# Fitting a helical minibinder to a head-tail adaptor protein

The surface covered here, on a head-tail adaptor protein from Alphaproteobacteria, is a stretch of strands and flanking loops that mixes nonpolar and charged side chains. A 66-residue minibinder with three helices lies across it.

Target sequence: MDRRITLQRYTETRNAYNEVVMTWADLATVYAEVRQQGGREFLAAAQETASKRVVFFIRWYPGLTTADRIFYDGRLHNIVEVREIGRRDGVELHTVAAA

Starting binder: QRREEEQRRLLEELLRLLREGDVDEAIRALARARGRPVPEEPTEADFDRLMVALDRLKIEVRRQQQ

The two are predicted to dock like this:
Amino acid sequence: MDRRITLQRYTETRNAYNEVVMTWADLATVYAEVRQQGGREFLAAAQETASKRVVFFIRWYPGLTTADRIFYDGRLHNIVEVREIGRRDGVELHTVAAA
Amino acid sequence: QRREEEQRRLLEELLRLLREGDVDEAIRALARARGRPVPEEPTEADFDRLMVALDRLKIEVRRQQQ
């Protein structure tokens, strides 16, 4: 089942006071297959948390790196690994969801 | 320059730990790198701080490479 995700990239802009402001700009909204990595992860103070590991499978999109991020289902996802599928057949984005 | 290398090494370590699923150890590694008390029982607040720090480190390291 395909879901829509938003790819974001960090950019520098200047505000009305000519100060450098760092913002996350939307690159594109694309369809992705979403796969939860399974299992539960533990934080020591909490006995159990839902798995924060999510993998997104998208069509080929050039230039994505671990410096980019994903917004999906109201949550930001930090990209920890980018894998190219085949020869430009697609991209696997391995992420950790923020709370 | 020395600070830049430390930031790059920290980012690489945090990404490795997170790829391996060692969230608690990533939180501890961040605390150690910043000279803060290392939590024995990391909390959700510690995780939120890790995610913010990761975003900032990614930005800083990317700027160094440009």
């Amino acid at each position: 089942m395909d879901r829509r995700i938003t790819l974001q990239r960090y950019t520098e802009t200047r505000n009305a006071y000519n100060e450098v402001v760092m913002t996350w700009a939307d690159l594109a909204t694309v369809y992705a297959e979403v796969r939860q990595q399974g299992g539960r992860e533990f934080l020591a103070a909490a006995q159990e948390t839902a798995s924060k590991r999510v993998v997104f499978f998208i069509r080929w999109y050039p230039g994505l790196t671990t410096a980019d991020r994903i917004f999906y289902d109201g949550r930001l996802h930090n990209i920890v690994e980018v894998r190219e599928i085949g020869r430009r057949d697609g991209v696997e984005l391995h992420t950790v969801a923020a709370a | 320059q020395r600070r830049e290398e430390e930031q790059r090494r920290l980012l690489e370590e945090l990404l490795r730990l997170l790829r391996e699923g060692d969230v608690d150890e990533a939180i501890r590694a961040l605390a150690r790198a910043r000279g803060r008390p290392v939590p024995e029982e990391p909390t959700e607040a510690d995780f939120d701080r890790l995610m913010v720090a990761l975003d900032r480190l990614k930005i800083e390291v990317r700027r160094q490479q440009q």

All structures and binding effects below are model predictions, and experiments might show something different. Each step mutates the baseline, meaning the best design so far, and is compared with it. Residues belong to the binder unless marked as the target's.

## The middle of helix 3

The first step pairs M51->V with D55->E, and predicted binding is improved. The shorter, branched valine gives up target N78 and settles against target V96, A97 and A98, while glutamate keeps the salt bridge to target R69. Nearby, D48 gains a salt bridge to target K52, contact with target A98 and a hydrogen bond to the backbone of target A99. Neither mutation can be credited alone, and both enter the baseline.

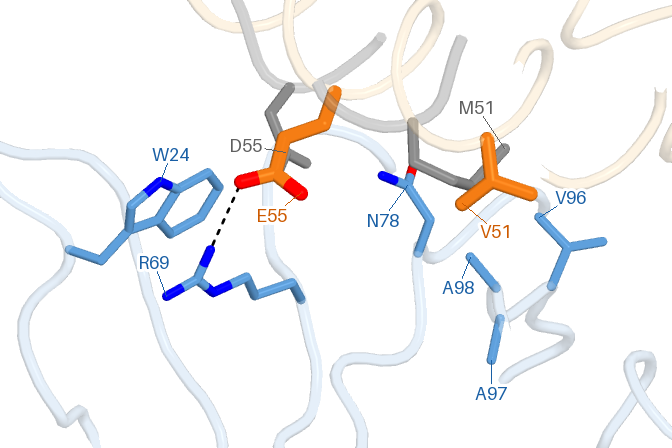
M51->V and D55->E near target R69, N78 and V96 to A98, with old side chains gray, new ones orange and target residues blue. Throughout, dashed lines are the polar contacts of just the one model drawn; the text counts only contacts that most of the models share.

## Helix 1 and its neighbors

L17->H underperforms by a wide margin in silico. Neither residue holds a steady contact with the target, yet D48 loses target A98 and A99, and V51 loses target V96. The effect appears indirect, perhaps because the more polar histidine disturbs the binder's own packing.

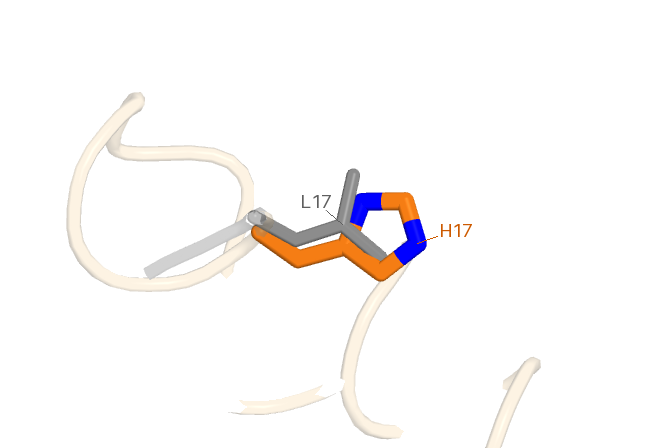
L17->H, with no target residue close enough to be drawn.

L18->F is computed to be unfavorable. Leucine rests on target V80; phenylalanine keeps that contact and also reaches target V96, but D48 loses its hydrogen bond to target A99. The ring may gain its extra contact at the expense of the fit elsewhere.

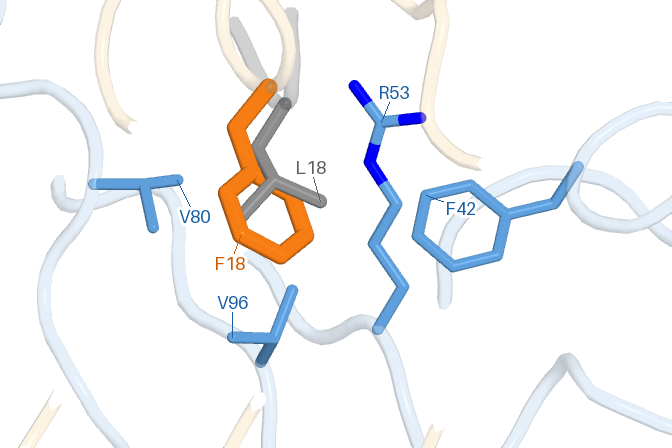
L18->F among target F42, R53, V80 and V96.

For R19->L, the predicted effect is strongly negative. Arginine lies against target E81, whereas the variant cannot be placed reliably on the target. Losing a positive charge beside that acidic residue is a plausible cause.

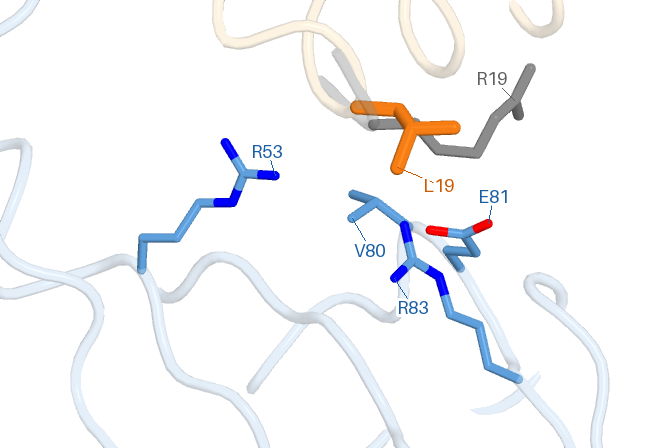
R19->L near target R53, V80, E81 and R83.

Combining R19->A with K58->N sharply reduces predicted binding. In the baseline, K58 on helix 3 hydrogen-bonds to target N78 and to the backbone of target T66 and I79. Asparagine is probably too short to do the same, but R19 is also gone, and the variant has no trustworthy binding arrangement to inspect. The baseline stays as it was.

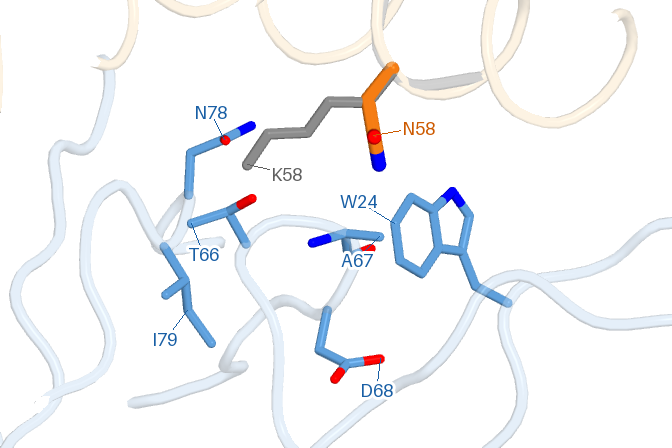
K58->N, with the variant laid onto the earlier design's pose, near target T66, N78 and I79.

## Along helix 3

With E4->A and I59->T, the design outperforms the baseline in silico. Position 4 has no lasting target contact before or after. Isoleucine touches target Y10, while the smaller threonine meets both Y10 and W24 of the target, suggesting a better fit beside these rings. Both mutations are carried forward, with their separate shares unknown.

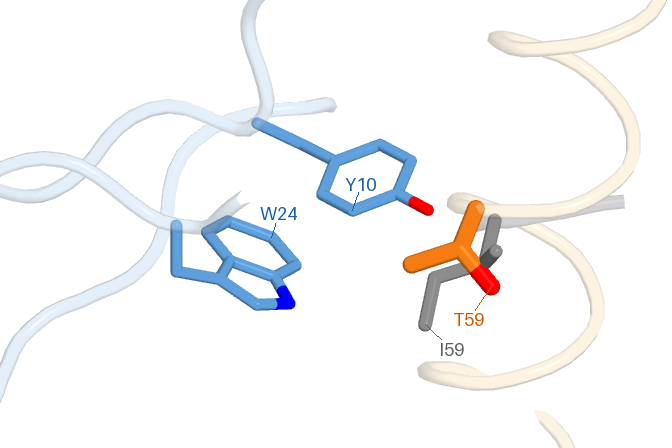
I59->T beside target Y10 and W24.

E44->N reduces predicted binding. Glutamate leans on target F42 and K52 and forms a salt bridge with the lysine. Neutral asparagine instead touches target L43 and hydrogen-bonds to the backbone of target E48, which apparently does not make up for the lost charge pair.

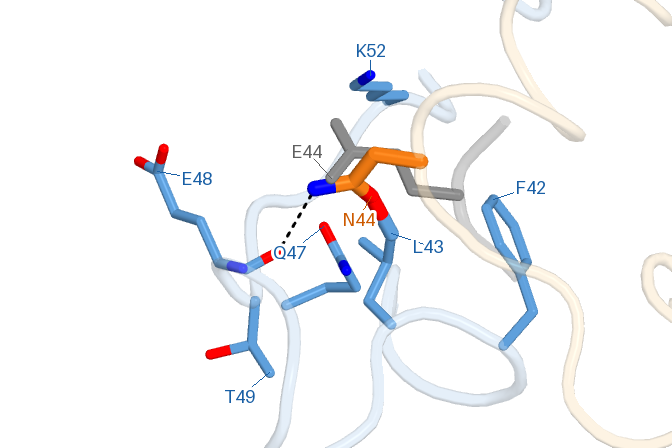
E44->N near target F42, L43, E48 and K52.

Together, E44->Y and Q66->E are computed to be highly unfavorable. Tyrosine contacts target A46, T49 and K52 but cannot form the salt bridge. Position 66, which rested on target E12 and M22, now puts a negative charge near that glutamate. Either electrostatic change could contribute.

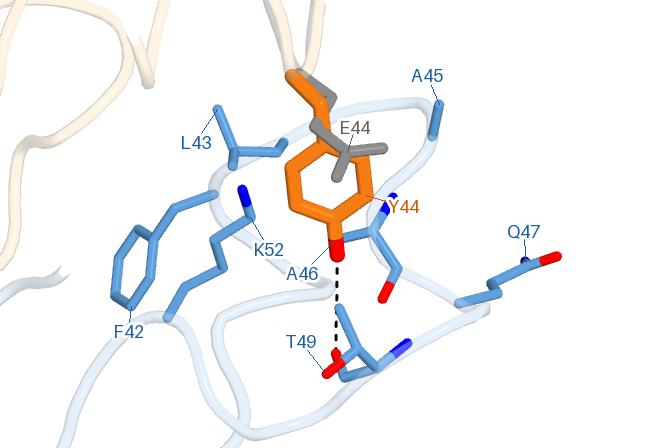
E44->Y near target F42, A46, T49 and K52.

The next step makes V51->L and E55->Y, with a large negative predicted effect. No dependable complex emerges, so only the old contacts offer clues. Leucine may crowd the patch at target V96 to A98, and tyrosine removes the charge that paired with target R69.

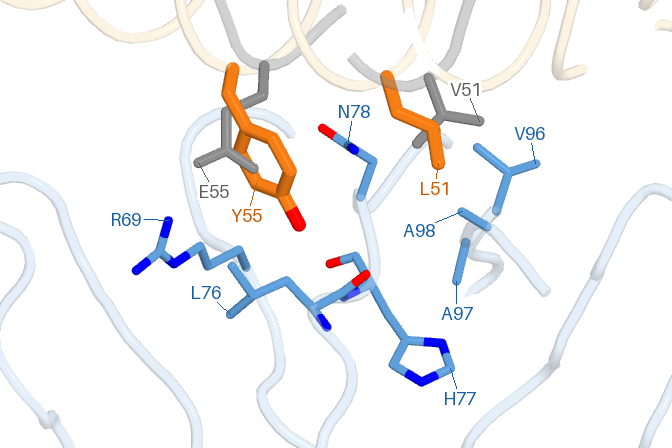
V51->L and E55->Y near target R69, N78 and V96 to A98.

A variant carrying V23->A and F47->R underperforms heavily in silico. Position 23, on helix 2, lets go of target R40. At 47, arginine leaves target F42 and V96 for target A50 and S51, staying beside target K52, whose salt bridge with D48 disappears. A positive side chain probably suits this nonpolar, lysine-flanked site poorly, though its effect is not isolated.

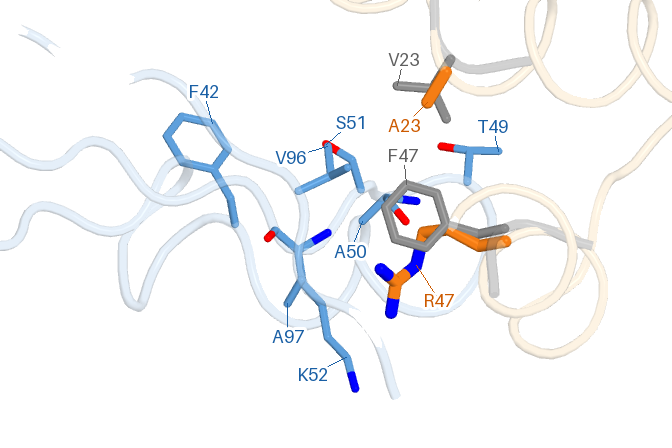
F47->R and V23->A, with target F42, A50, S51, K52 and V96.

Predicted binding is reduced by V51->W with Q66->K. Tryptophan extends onto target L76, H77 and N78 and hydrogen-bonds to the backbone of target V96. However, D48 loses target A98 and A99, and K58 no longer rests on target N78, so the bulk may displace useful neighbors. K66 keeps target M22 but loses target E12.

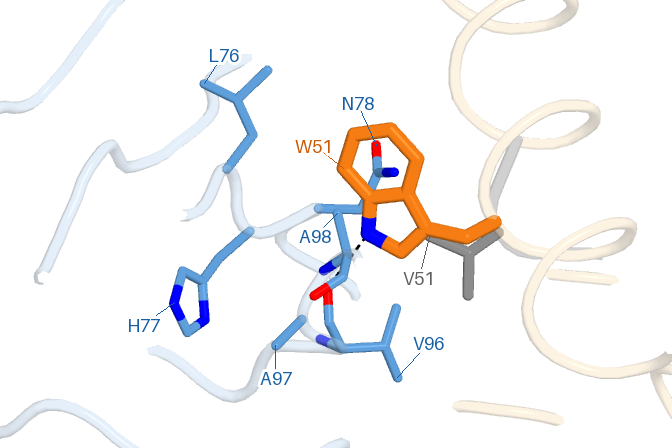
V51->W against target L76 to N78 and V96 to A98.

Q1->H plus T59->I is computed to be very unfavorable. Position 1 makes no stable target contact in either form. Restoring isoleucine keeps target Y10 but drops target W24, and Q66 parts from target M22. This supports a preference for threonine at 59, although a second mutation again clouds the comparison.

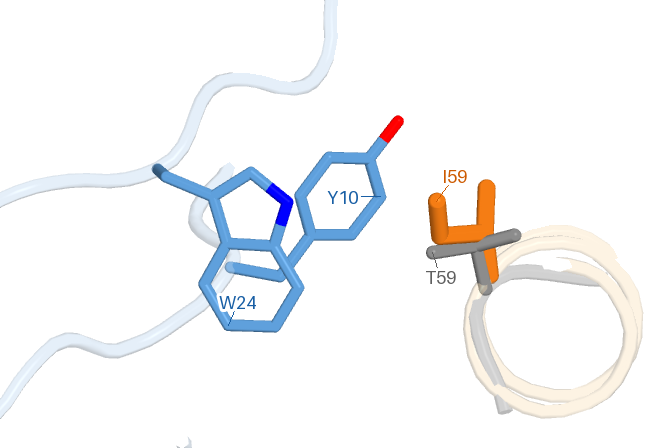
T59->I beside target Y10 and W24.

With A4->Q and V51->M, predicted binding is greatly reduced. A4 has no regular target partner, V51 sits on target V96 to A98, and the variant's placement is uncertain. The return of the longer methionine is the likelier cause, in line with the other large residues tried there.

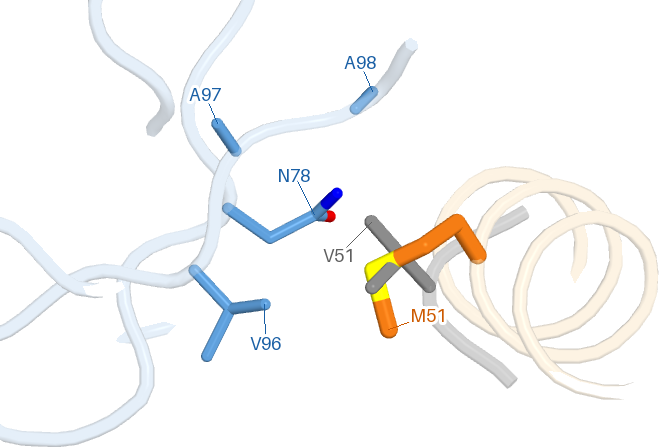
V51->M near target N78 and V96 to A98.

L54->T has a strongly negative predicted effect. Leucine lies against target N78, and with threonine the binder finds no convincing position. Threonine is shorter, more polar and less inclined to form a helix, so both packing and helix stability may suffer.

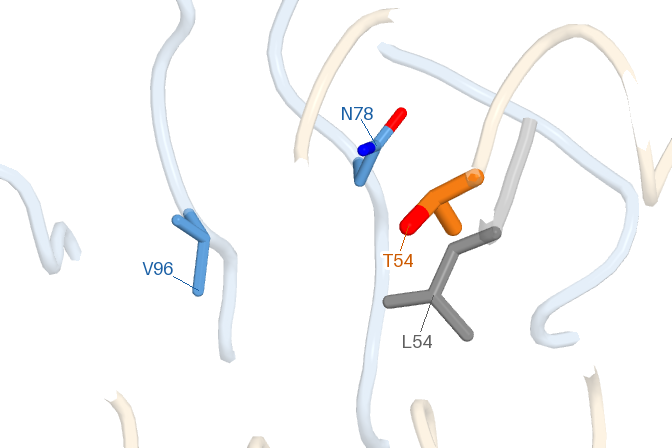
L54->T beside target N78 and V96.

## Helix 2

V23->E is computed to be favorable. Valine's contact with target R40 gives way to a salt bridge with target R53, and an acid plausibly suits this arginine-rich edge. In addition, L15 reaches target T66, I27 meets target F42, and the L18 backbone hydrogen-bonds to target R53. This mutation is made alone, so it earns the credit and joins the baseline.

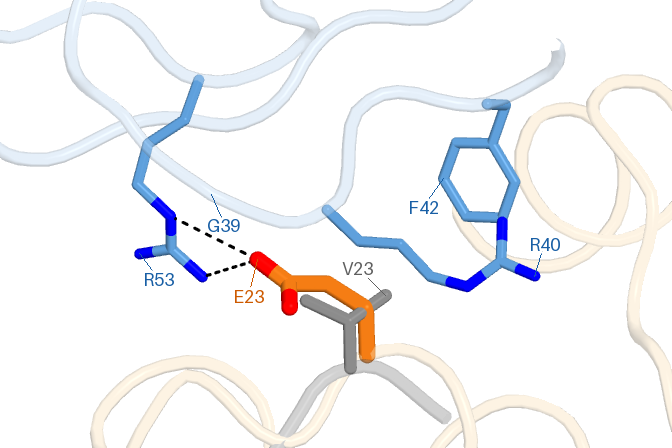
V23->E near target G39, R40, F42 and R53.

## Helix 3 and the loop before it

Pairing D48->I with V51->W greatly reduces predicted binding. Isoleucine touches target A99 but forfeits aspartate's hydrogen bond there and its salt bridge to target K52. Tryptophan again spreads over target L76 to N78, while the new L15 and I27 contacts vanish. Broader local coverage seems a poor trade for these interactions.

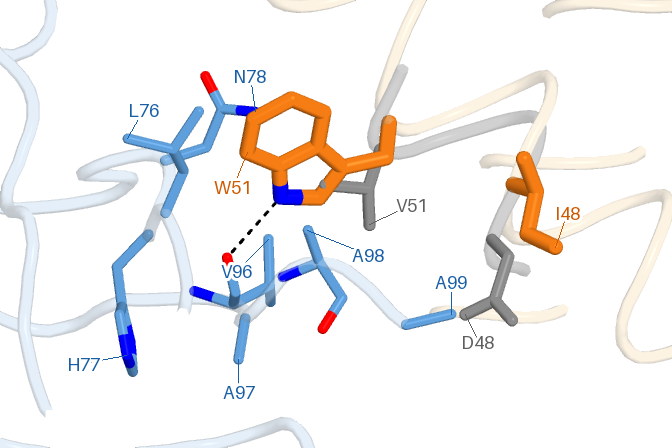
V51->W and D48->I near target L76 to N78 and V96 to A99.

T43->W with K58->H underperforms severely in silico. T43 only grazes target F42, whereas K58 hydrogen-bonds to target T66, N78 and I79. Histidine lacks lysine's reach and is mostly uncharged, which could explain the loss. The modelled complex is too uncertain to confirm this or to rule out the tryptophan.

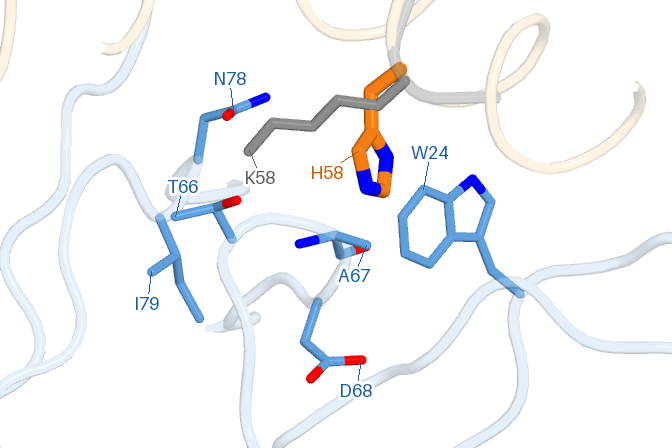
K58->H, with the variant laid onto the earlier design's pose, near target T66, N78 and I79.

The predicted effect of D48->N and E55->N is negative. N48 stays on target A98, but its link to target K52 becomes a neutral hydrogen bond and its bond to target A99 is lost. N55 leaves target W24 and R69 and merely brushes target N78. Amides appear to be weaker partners than acids for these basic residues.

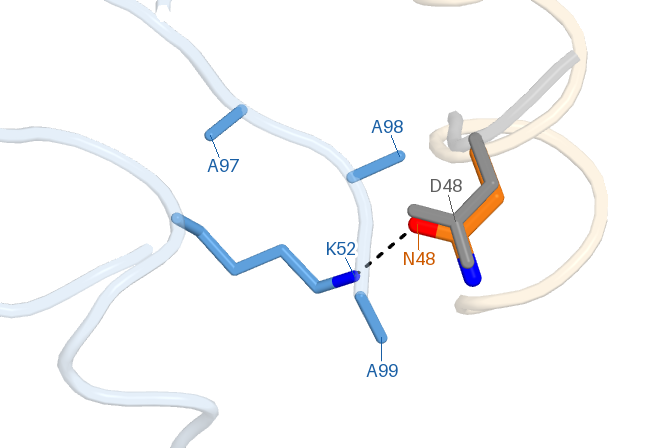
D48->N near target K52 and A97 to A99.

F47->P is computed to be highly unfavorable. The ring's contacts with target F42, K52 and V96 are replaced by contacts with target A50 and S51, and the binder shifts, separating L15 from target T66 and I27 from target F42. Proline offers much less nonpolar surface and may also distort the helix. F47 stays.

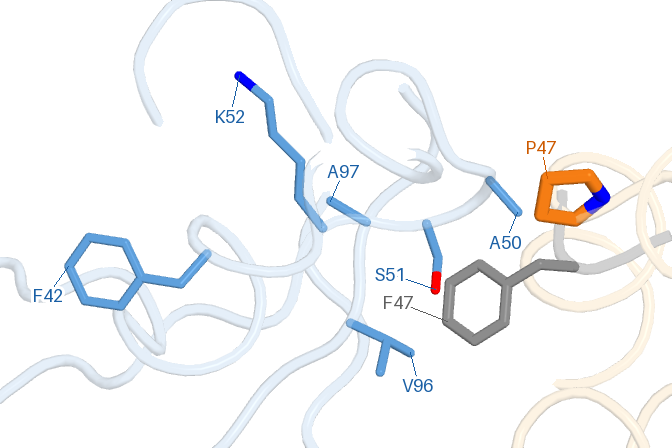
F47->P among target F42, A50, S51, K52 and V96.

## The whole interface

The best design carries E4->A, V23->E, M51->V, D55->E and I59->T. It far outperforms the starting binder in silico, and its interface is predicted with confidence.

Final binder: QRRAEEQRRLLEELLRLLREGDEDEAIRALARARGRPVPEEPTEADFDRLVVALERLKTEVRRQQQ

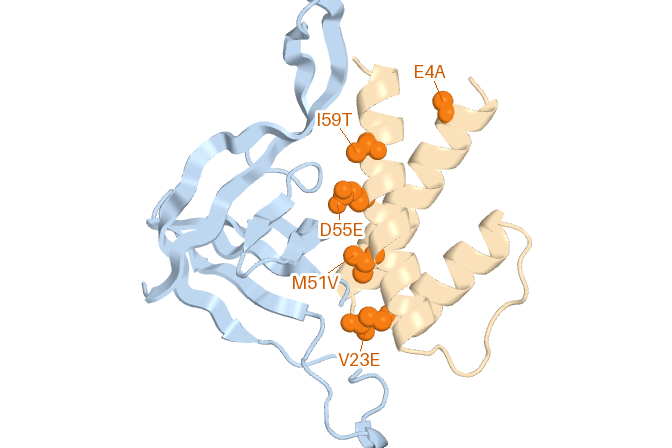
The final complex, with the target pale blue, the binder pale orange and side chains that differ from the start as orange spheres.

The predictions favor an interface carried by helix 3, with a nonpolar center of closely matched sizes. That means phenylalanine at 47 against target F42, K52 and V96, compact valine at 51 on target V96 to A98, and leucine at 54 on target N78. Threonine appears to suit 59, beside target Y10 and W24.

Around this center, they favor acids facing the target's basic residues: E44 and D48 for target K52, E55 for target R69, and E23 for target R53. Long basic side chains are preferred at 19, beside target E81, and at 58, where lysine reaches the target backbone. The evidence for 48, 51, 55, 58 and 59 comes only from paired mutations and is less certain.

The predictions argue against removing these charges, enlarging 18 or 51, replacing the ring at 47, or putting more polar residues in place of L54 or L17, even though the latter lacks a steady target contact. On this surface, they favor a side chain that fits and preserves its neighbors' interactions over one that simply touches more of the target.